The target is 3'-5' exonuclease domain-containing protein 2 from Bacteroides sp., possibly a single domain of it.

Target sequence: MFKATIEKEDLRSLPLEAFQGEIHVIDTSAGVKKYLPILLKENLLGFDTETRPAFKKGQKNTVALLQFSTEFHAFLFRISSVGLPDQLIHLLENEDIKKIGAAVHDDLIELKAVREFQQAGFFDLQKYVEAFGIENKAVAKMAGIVLGFRISKSQQLSNWDAEALSEPQKLYAATDAWACYKIYSELQNYRLK

Starting minibinder: RRFRDNPDDDDEDLEEALRRFARNNPKAARAFLAALDNPGDPDDRAFAAAFIRYIRRRLYKHS

Co-folded model of the target and the binder:
Amino acid sequence: MFKATIEKEDLRSLPLEAFQGEIHVIDTSAGVKKYLPILLKENLLGFDTETRPAFKKGQKNTVALLQFSTEFHAFLFRISSVGLPDQLIHLLENEDIKKIGAAVHDDLIELKAVREFQQAGFFDLQKYVEAFGIENKAVAKMAGIVLGFRISKSQQLSNWDAEALSEPQKLYAATDAWACYKIYSELQNYRLK
Amino acid sequence: RRFRDNPDDDDEDLEEALRRFARNNPKAARAFLAALDNPGDPDDRAFAAAFIRYIRRRLYKHS
Repeated sequence: MFKATIEKEDLRSLPLEAFQGEIHVIDTSAGVKKYLPILLKENLLGFDTETRPAFKKGQKNTVALLQFSTEFHAFLFRISSVGLPDQLIHLLENEDIKKIGAAVHDDLIELKAVREFQQAGFFDLQKYVEAFGIENKAVAKMAGIVLGFRISKSQQLSNWDAEALSEPQKLYAATDAWACYKIYSELQNYRLK
Repeated sequence: RRFRDNPDDDDEDLEEALRRFARNNPKAARAFLAALDNPGDPDDRAFAAAFIRYIRRRLYKHS
């Protein structure tokens, strides 16, 4: 039923969509305490990260943003500000909360460079989509094939460790995590038919 | 073993991506250019190579 791949022309012809729910930027300990209990009650979260490149010889690339999303709420943790506190580690280690992303192994390596943890509950769309005959692995193309819309790439190479995130950056980061959530949910509904 | 192939990554020239990145990240771009000006130093070569890998990974994951 799903296409194996989608061509650029066909992808460009799809309606442009973005996350339309509430975006929470968490850059303080108070924010972590406020929002982690909400996240810990969920069974399914979209997941993504954004990285900052090294700025000089001897530095390494670092995680700047860690995103989780539900249908109507996105949570953007600024890792340079809050690190990986115990509450966030508990979420990352919780087997009962499924975290859906694309190429999650690379994201997990970079997160573990901030603080070690035993990941649980992570699920990689790039492997899952193969069961549906889908060969494209980029989130934007999987969204086109599964959801019938396209998402913006405009902030892909932006500065994710900027002092303040711009509104386009917040929307982009939220949309990427939410797209993973939606792709998984749609494929699950399809499989149950 | 690391996954390197991304069947979706054939649409943007690396040079174009580097220019787009530099407009948004001038400090990192200057560091990259400085490393290219010192090609005899293995640390500068490693930094430049890691920088190219960073850009390619960003293009591959979300494009």

Every structure and binding outcome here is predicted by computation, not measured.

## Step 1: Y54F

Binder Tyr54, in helix 3, hydrogen-bonds to the backbone of target Thr51 and rests against Thr51, Pro53 and Asn61. Introducing Y54F is predicted to keep affinity about the same, so the starting design remains the running best. Phenylalanine retains the packing on Thr51 and Pro53, suggesting that the hydroxyl adds little.

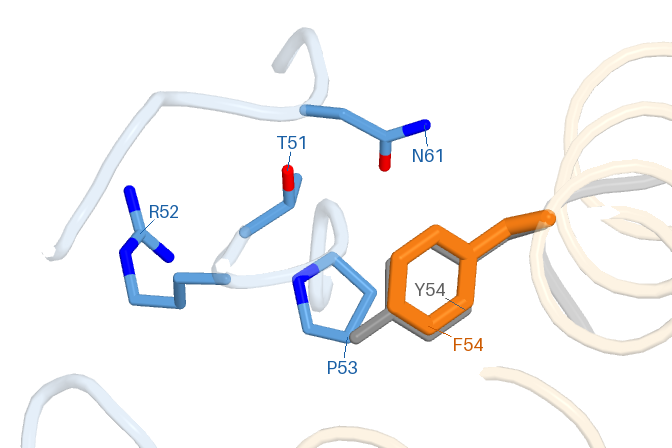
Y54F beside target Thr51, Pro53 and Asn61, with the old side chain gray, the new one orange and target residues blue. Each close-up shows one of several predicted models, with close polar atoms joined by dashes; only those that persist from model to model count as bonds in the text.

## Step 2: D8G+N24Y

Binder Asp8 lies against target Asn136, Lys137 and Lys141 and hydrogen-bonds to the Lys137 and Ala138 backbone, while Asn24, in helix 1, touches target Ser158. Swapped in together, D8G+N24Y boosts predicted binding and is carried forward.

Gly8 makes no lasting contact, but Tyr24 keeps Ser158 and adds hydrogen bonds to target Gln155 and the Ser154 backbone. Binder His62 also gains one to target Asp176. Tyrosine's longer reach is a plausible explanation, though neither replacement is tested alone.

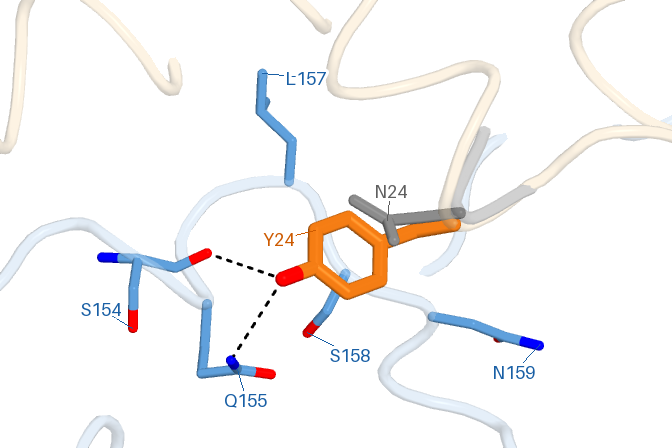
N24Y beside target Ser154, Gln155 and Ser158.

## Step 3: F3Y

Phe3, in the binder's N-terminal loop, has no stable contact with the target. F3Y seems to leave modelled affinity intact and is not kept. The tyrosine finds no partner either.

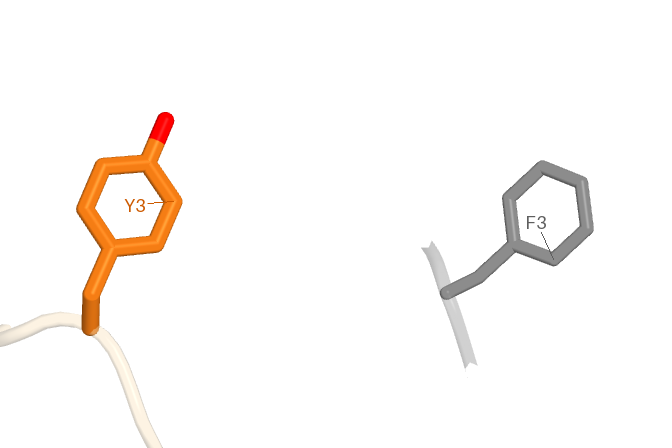
F3Y, with the old binder overlaid on the new pose and no target residue close enough to draw.

## Step 4: P7E

Binder Pro7, in the same loop, no longer touches the target consistently in the running best. Introducing P7E holds predicted affinity level, and proline stays. Glu7 remains unengaged, and a new salt bridge from binder Asp9 to target Lys8 brings no evident benefit.

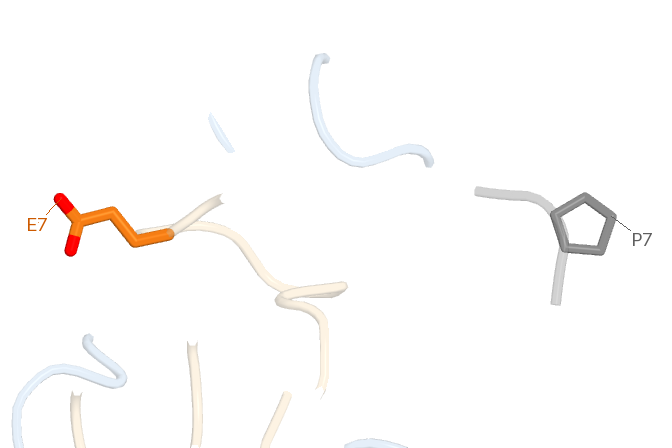
P7E, with the old binder overlaid on the new pose and no target residue within drawing range.

## Step 5: D10E

Binder Asp10 only grazes target Lys141. Swapped into the running best, D10E does not appreciably alter computed binding and is set aside. The longer acid settles on no target residue, so its extra reach apparently goes unused.

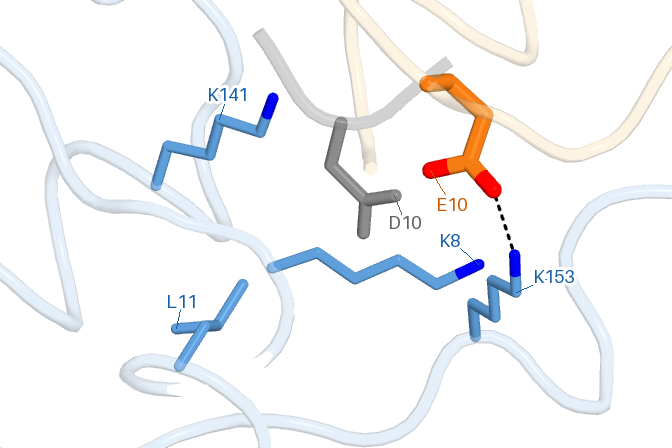
D10E near target Lys8, Lys141 and Lys153.

## Step 6: N25H

Binder Asn25, in the loop after helix 1, hydrogen-bonds to the backbone of target Leu157 and touches Asn159. N25H is predicted to enhance affinity and joins the running best.

Histidine preserves both contacts and also packs against target Phe55. Binder Phe21 now reaches Phe55 too, Tyr54 meets target Leu157, and the Ala50 backbone bonds to target Asn61. In exchange, Tyr54 gives up its Thr51 hydrogen bond and Asn61 contact, and His62 its Asp176 bond. The imidazole probably suits this spot because it offers a hydrogen bond and an aromatic face at once.

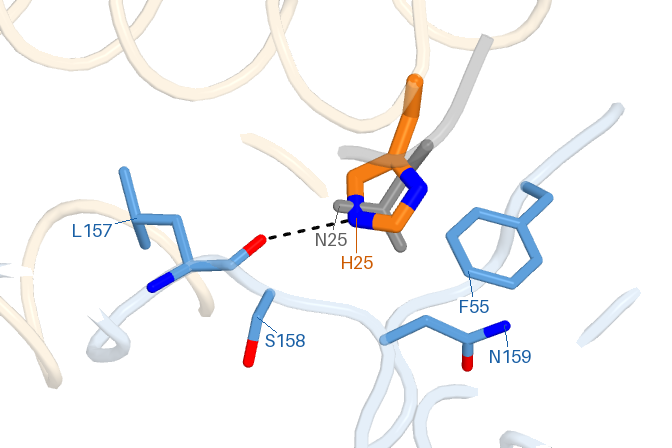
N25H among target Phe55, Leu157 and Asn159.

## Step 7: R20M+K61Y

Binder Arg20 hydrogen-bonds to target Gln156 and lies against Leu157 and the like-charged Lys153. Binder Lys61, late in helix 3, forms salt bridges with target Asp48 and Asp107, touches Ala102 and shares a backbone hydrogen bond with Val139. Introducing R20M+K61Y sharply lowers predicted affinity, and the pair is dropped.

No reliable pose emerges. Leaving two target carboxylates without their lysine could outweigh any relief of repulsion at position 20, but the effects cannot be separated.

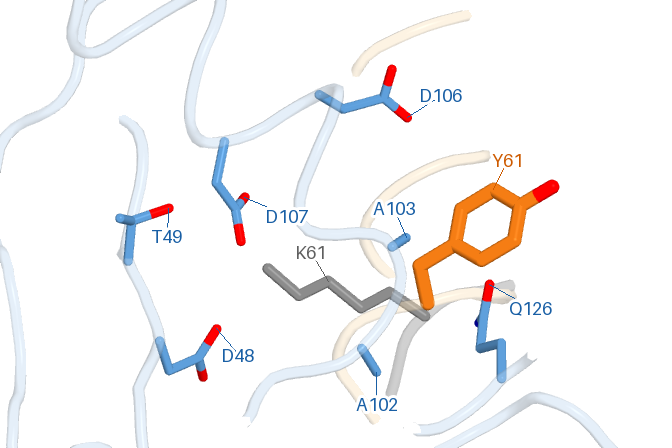
K61Y near target Asp48, Ala102 and Asp107.

## Step 8: R20L+R58L+K61L

Besides Arg20 and Lys61, this step alters binder Arg58, which hydrogen-bonds to target Thr51, bonds through its backbone to Gln156 and packs along Gln156 and Leu157. Swapped into the running best, R20L+R58L+K61L severely impairs predicted binding and is discarded.

The model cannot place this binder with confidence. Leucine can supply packing, but none of the side-chain hydrogen bonds or salt bridges that likely hold these positions in place.

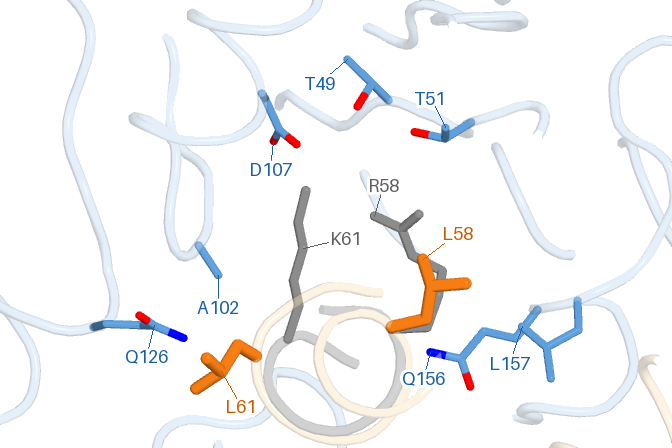
K61L and R58L near target Thr51, Asp107, Gln156 and Leu157.

## Step 9: H25Q

Binder His25 contacts target Phe55 and Asn159 and bonds to the Leu157 backbone. H25Q appears to diminish computed affinity, so histidine stays.

Glutamine bonds to the backbones of both Leu157 and Ser158, yet target Phe55 loses contact with this position and with binder Phe21. Since both asparagine and glutamine trail histidine, ring packing is probably worth more here than another hydrogen bond.

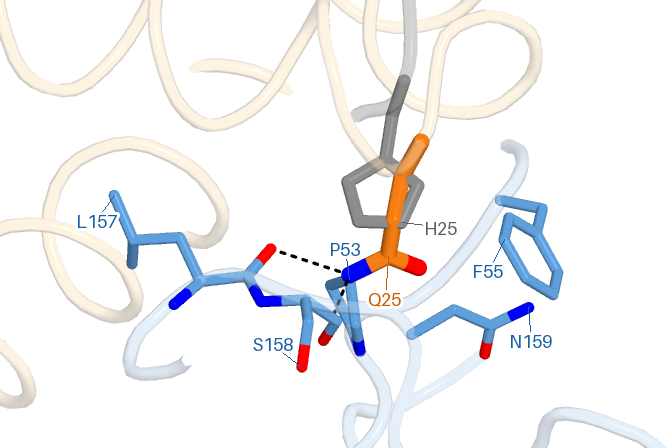
H25Q among target Phe55, Leu157, Ser158 and Asn159.

## Step 10: D5Y

Asp5, in the binder's N-terminal loop, has no regular partner on the target. Introducing D5Y greatly lowers predicted affinity, and it is not retained.

Tyr5 stays off the target as well. Elsewhere, contacts shift both ways, with binder Phe21 leaving target Phe55 and binder His62 regaining target Asp176. These shifts do not readily explain so large a fall.

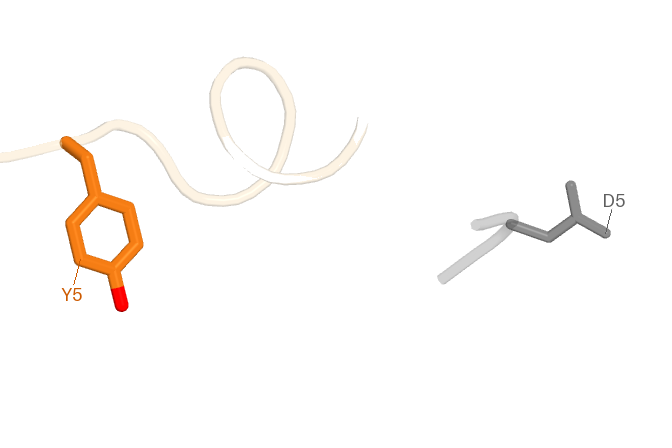
D5Y, with the old binder overlaid on the new pose and no target residue near enough to show.

## Step 11: D41Y+H62I+S63L

Binder Asp41 forms a salt bridge with target Lys57. At the binder's C-terminus, His62 bonds to target Asp48 and touches Asp176, and Ser63 bonds to Gln156. In the running best, D41Y+H62I+S63L badly impairs modelled binding and is dropped.

The pose is too uncertain to read. All three replacements put greasier side chains against charged or polar partners, so any could contribute.

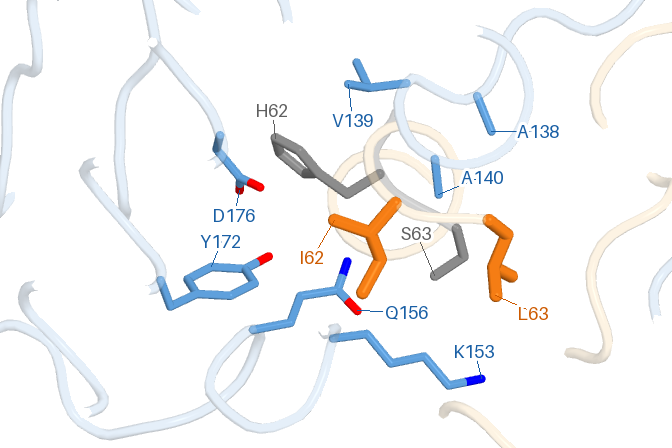
H62I and S63L near target Lys153, Gln156 and Asp176.

## Step 12: A28M+F47Y+S63G

Binder Ala28, in helix 2, touches target Phe55; Phe47, in helix 3, lies along target Ala54 through Lys57; and Ser63 bonds to target Gln156. A28M+F47Y+S63G seems to leave predicted affinity intact, and the running best stands.

Met28 additionally reaches Pro53, Tyr47 keeps only Lys56 and Lys57, and Gly63 holds Gln156 through its backbone. Salt bridges form to target Lys8 and Lys153, while the one from binder Asp41 to Lys57 disappears and His25 leaves Phe55. Gains and losses may simply cancel.

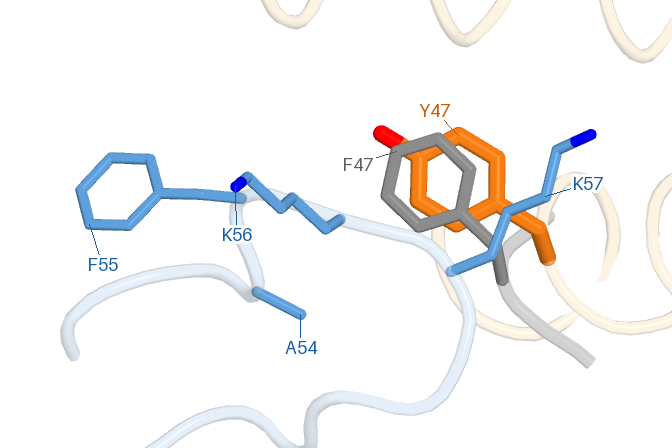
F47Y along target Ala54, Phe55, Lys56 and Lys57.

## Step 13: F47E+R58Y+S63T

Binder Phe47 covers target Ala54 through Lys57, Arg58 engages target Thr51, Gln156 and Leu157, and Ser63 bonds to Gln156. Introducing F47E+R58Y+S63T steeply lowers expected affinity, and the set is abandoned.

There is no dependable pose. Glutamate might seem suited to the target's lysines, but it sacrifices the ring that packs along them. Losing Arg58 is an equally plausible cause.

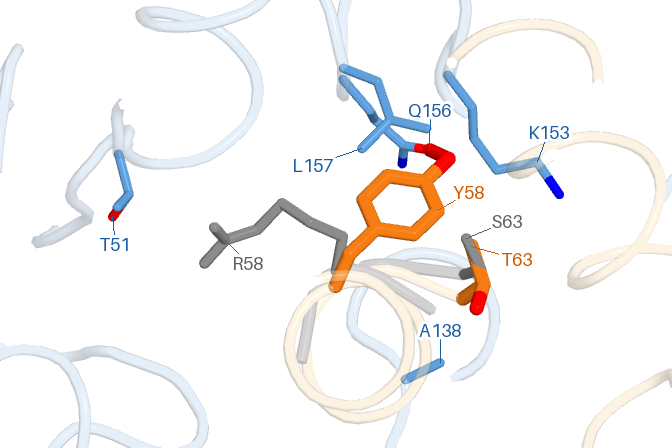
R58Y and S63T near target Thr51, Gln156 and Leu157.

## Step 14: L33A

Leu33, in the binder's helix 2, makes no persistent target contact. Swapped into the running best, L33A strongly impairs predicted binding, so leucine stays.

Ala33 does not touch the target either, but binder Phe21, Ala50 and Lys61 lose contacts with target Phe55, Asn61 and Ala102, respectively. Leucine may brace the binder's fold, though the contacts cannot establish that.

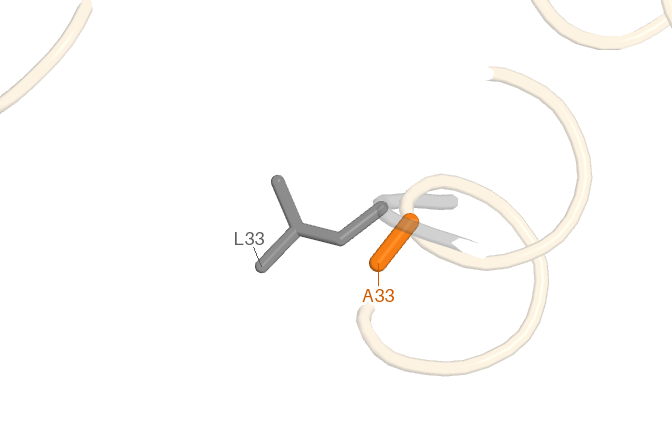
L33A, with no target residue close enough to draw.

## Step 15: D10S+K27E+S63G

Binder Asp10 and Lys27, the latter in helix 2, now lack steady target contacts, while Ser63 bonds to target Gln156. D10S+K27E+S63G is predicted to enhance affinity and becomes the running best.

Ser10 and Glu27 remain unengaged, and the Gly63 backbone bonds to target Lys153. Binder His62 gains a backbone hydrogen bond with target Ala140 and recovers Asp176, and binder Asp11 touches target Lys8. A more flexible terminus may seat His62 better, but S63G also appears in the neutral step 12, so it cannot take sole credit.

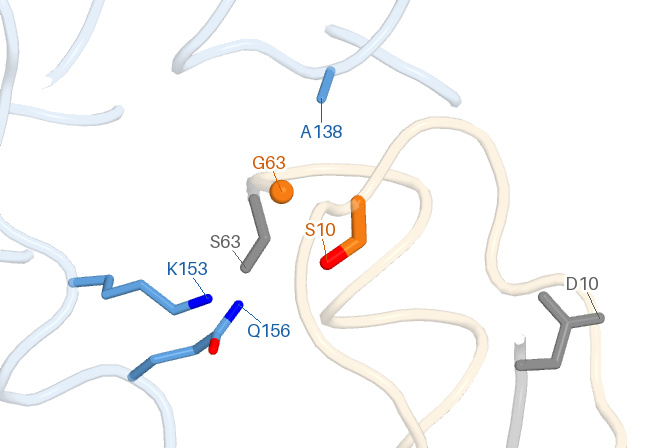
S63G and D10S, with target Ala138, Lys153 and Gln156.

## Step 16: D11E+K61L

Binder Asp11 touches target Lys8 and pairs with Lys141, while Lys61 bridges target Asp48 and Asp107. Introducing D11E+K61L markedly lowers predicted affinity, and the pair is not kept.

Glu11 loses both contacts. Leu61 retains the backbone bond with target Val139 and touches Ala103, but forfeits both salt bridges. Every variant lacking Lys61 fares far worse, which implicates its charge, although it is never replaced alone.

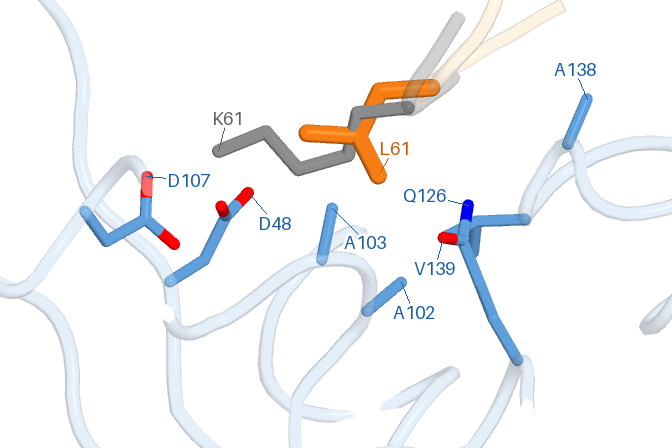
K61L near target Asp48, Ala103, Asp107 and Val139.

## The resulting design

The best design overall comes from step 15 and carries D8G+D10S+N24Y+N25H+K27E+S63G. It is predicted to bind far better than the start, with a confidently modelled interface.

Final sequence: RRFRDNPGDSDEDLEEALRRFARYHPEAARAFLAALDNPGDPDDRAFAAAFIRYIRRRLYKHG

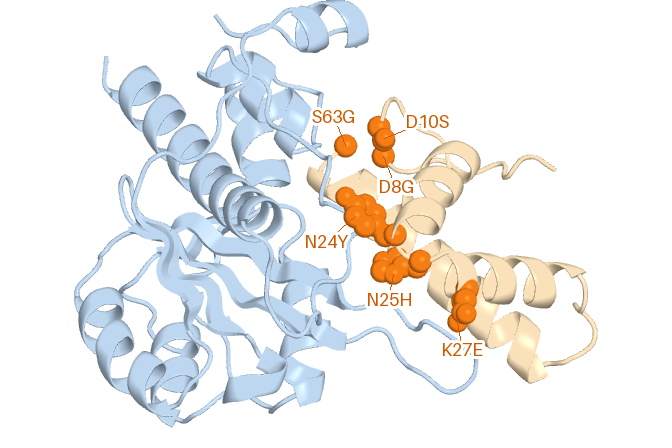
The whole final complex, with the target pale blue, the binder pale orange and side chains that differ from the start as orange spheres.

## What this target wants

The predictions favor rings against target Pro53, Phe55 and Leu157, supplied by binder Phe21, His25, Phe47 and Tyr54. Position 25 has the clearest support, with histidine ahead of both amides, while position 54 accepts phenylalanine. Tyrosine at 24 appears to suit the polar edge at target Ser154 and Gln155.

They also favor complementary charges: binder Lys61 at target Asp48 and Asp107, Arg57 at target Asp106, and binder Asp41 and Asp44 at target Lys57. Binder Arg20, Arg58 and His62 add hydrogen bonds, and glycine is accommodated at 63. Much of this rests on combined replacements or modelled contacts alone.

The predictions argue against trading these polar anchors for hydrophobic side chains, and against assuming that positions off the interface are free to change, given the losses with D5Y and L33A.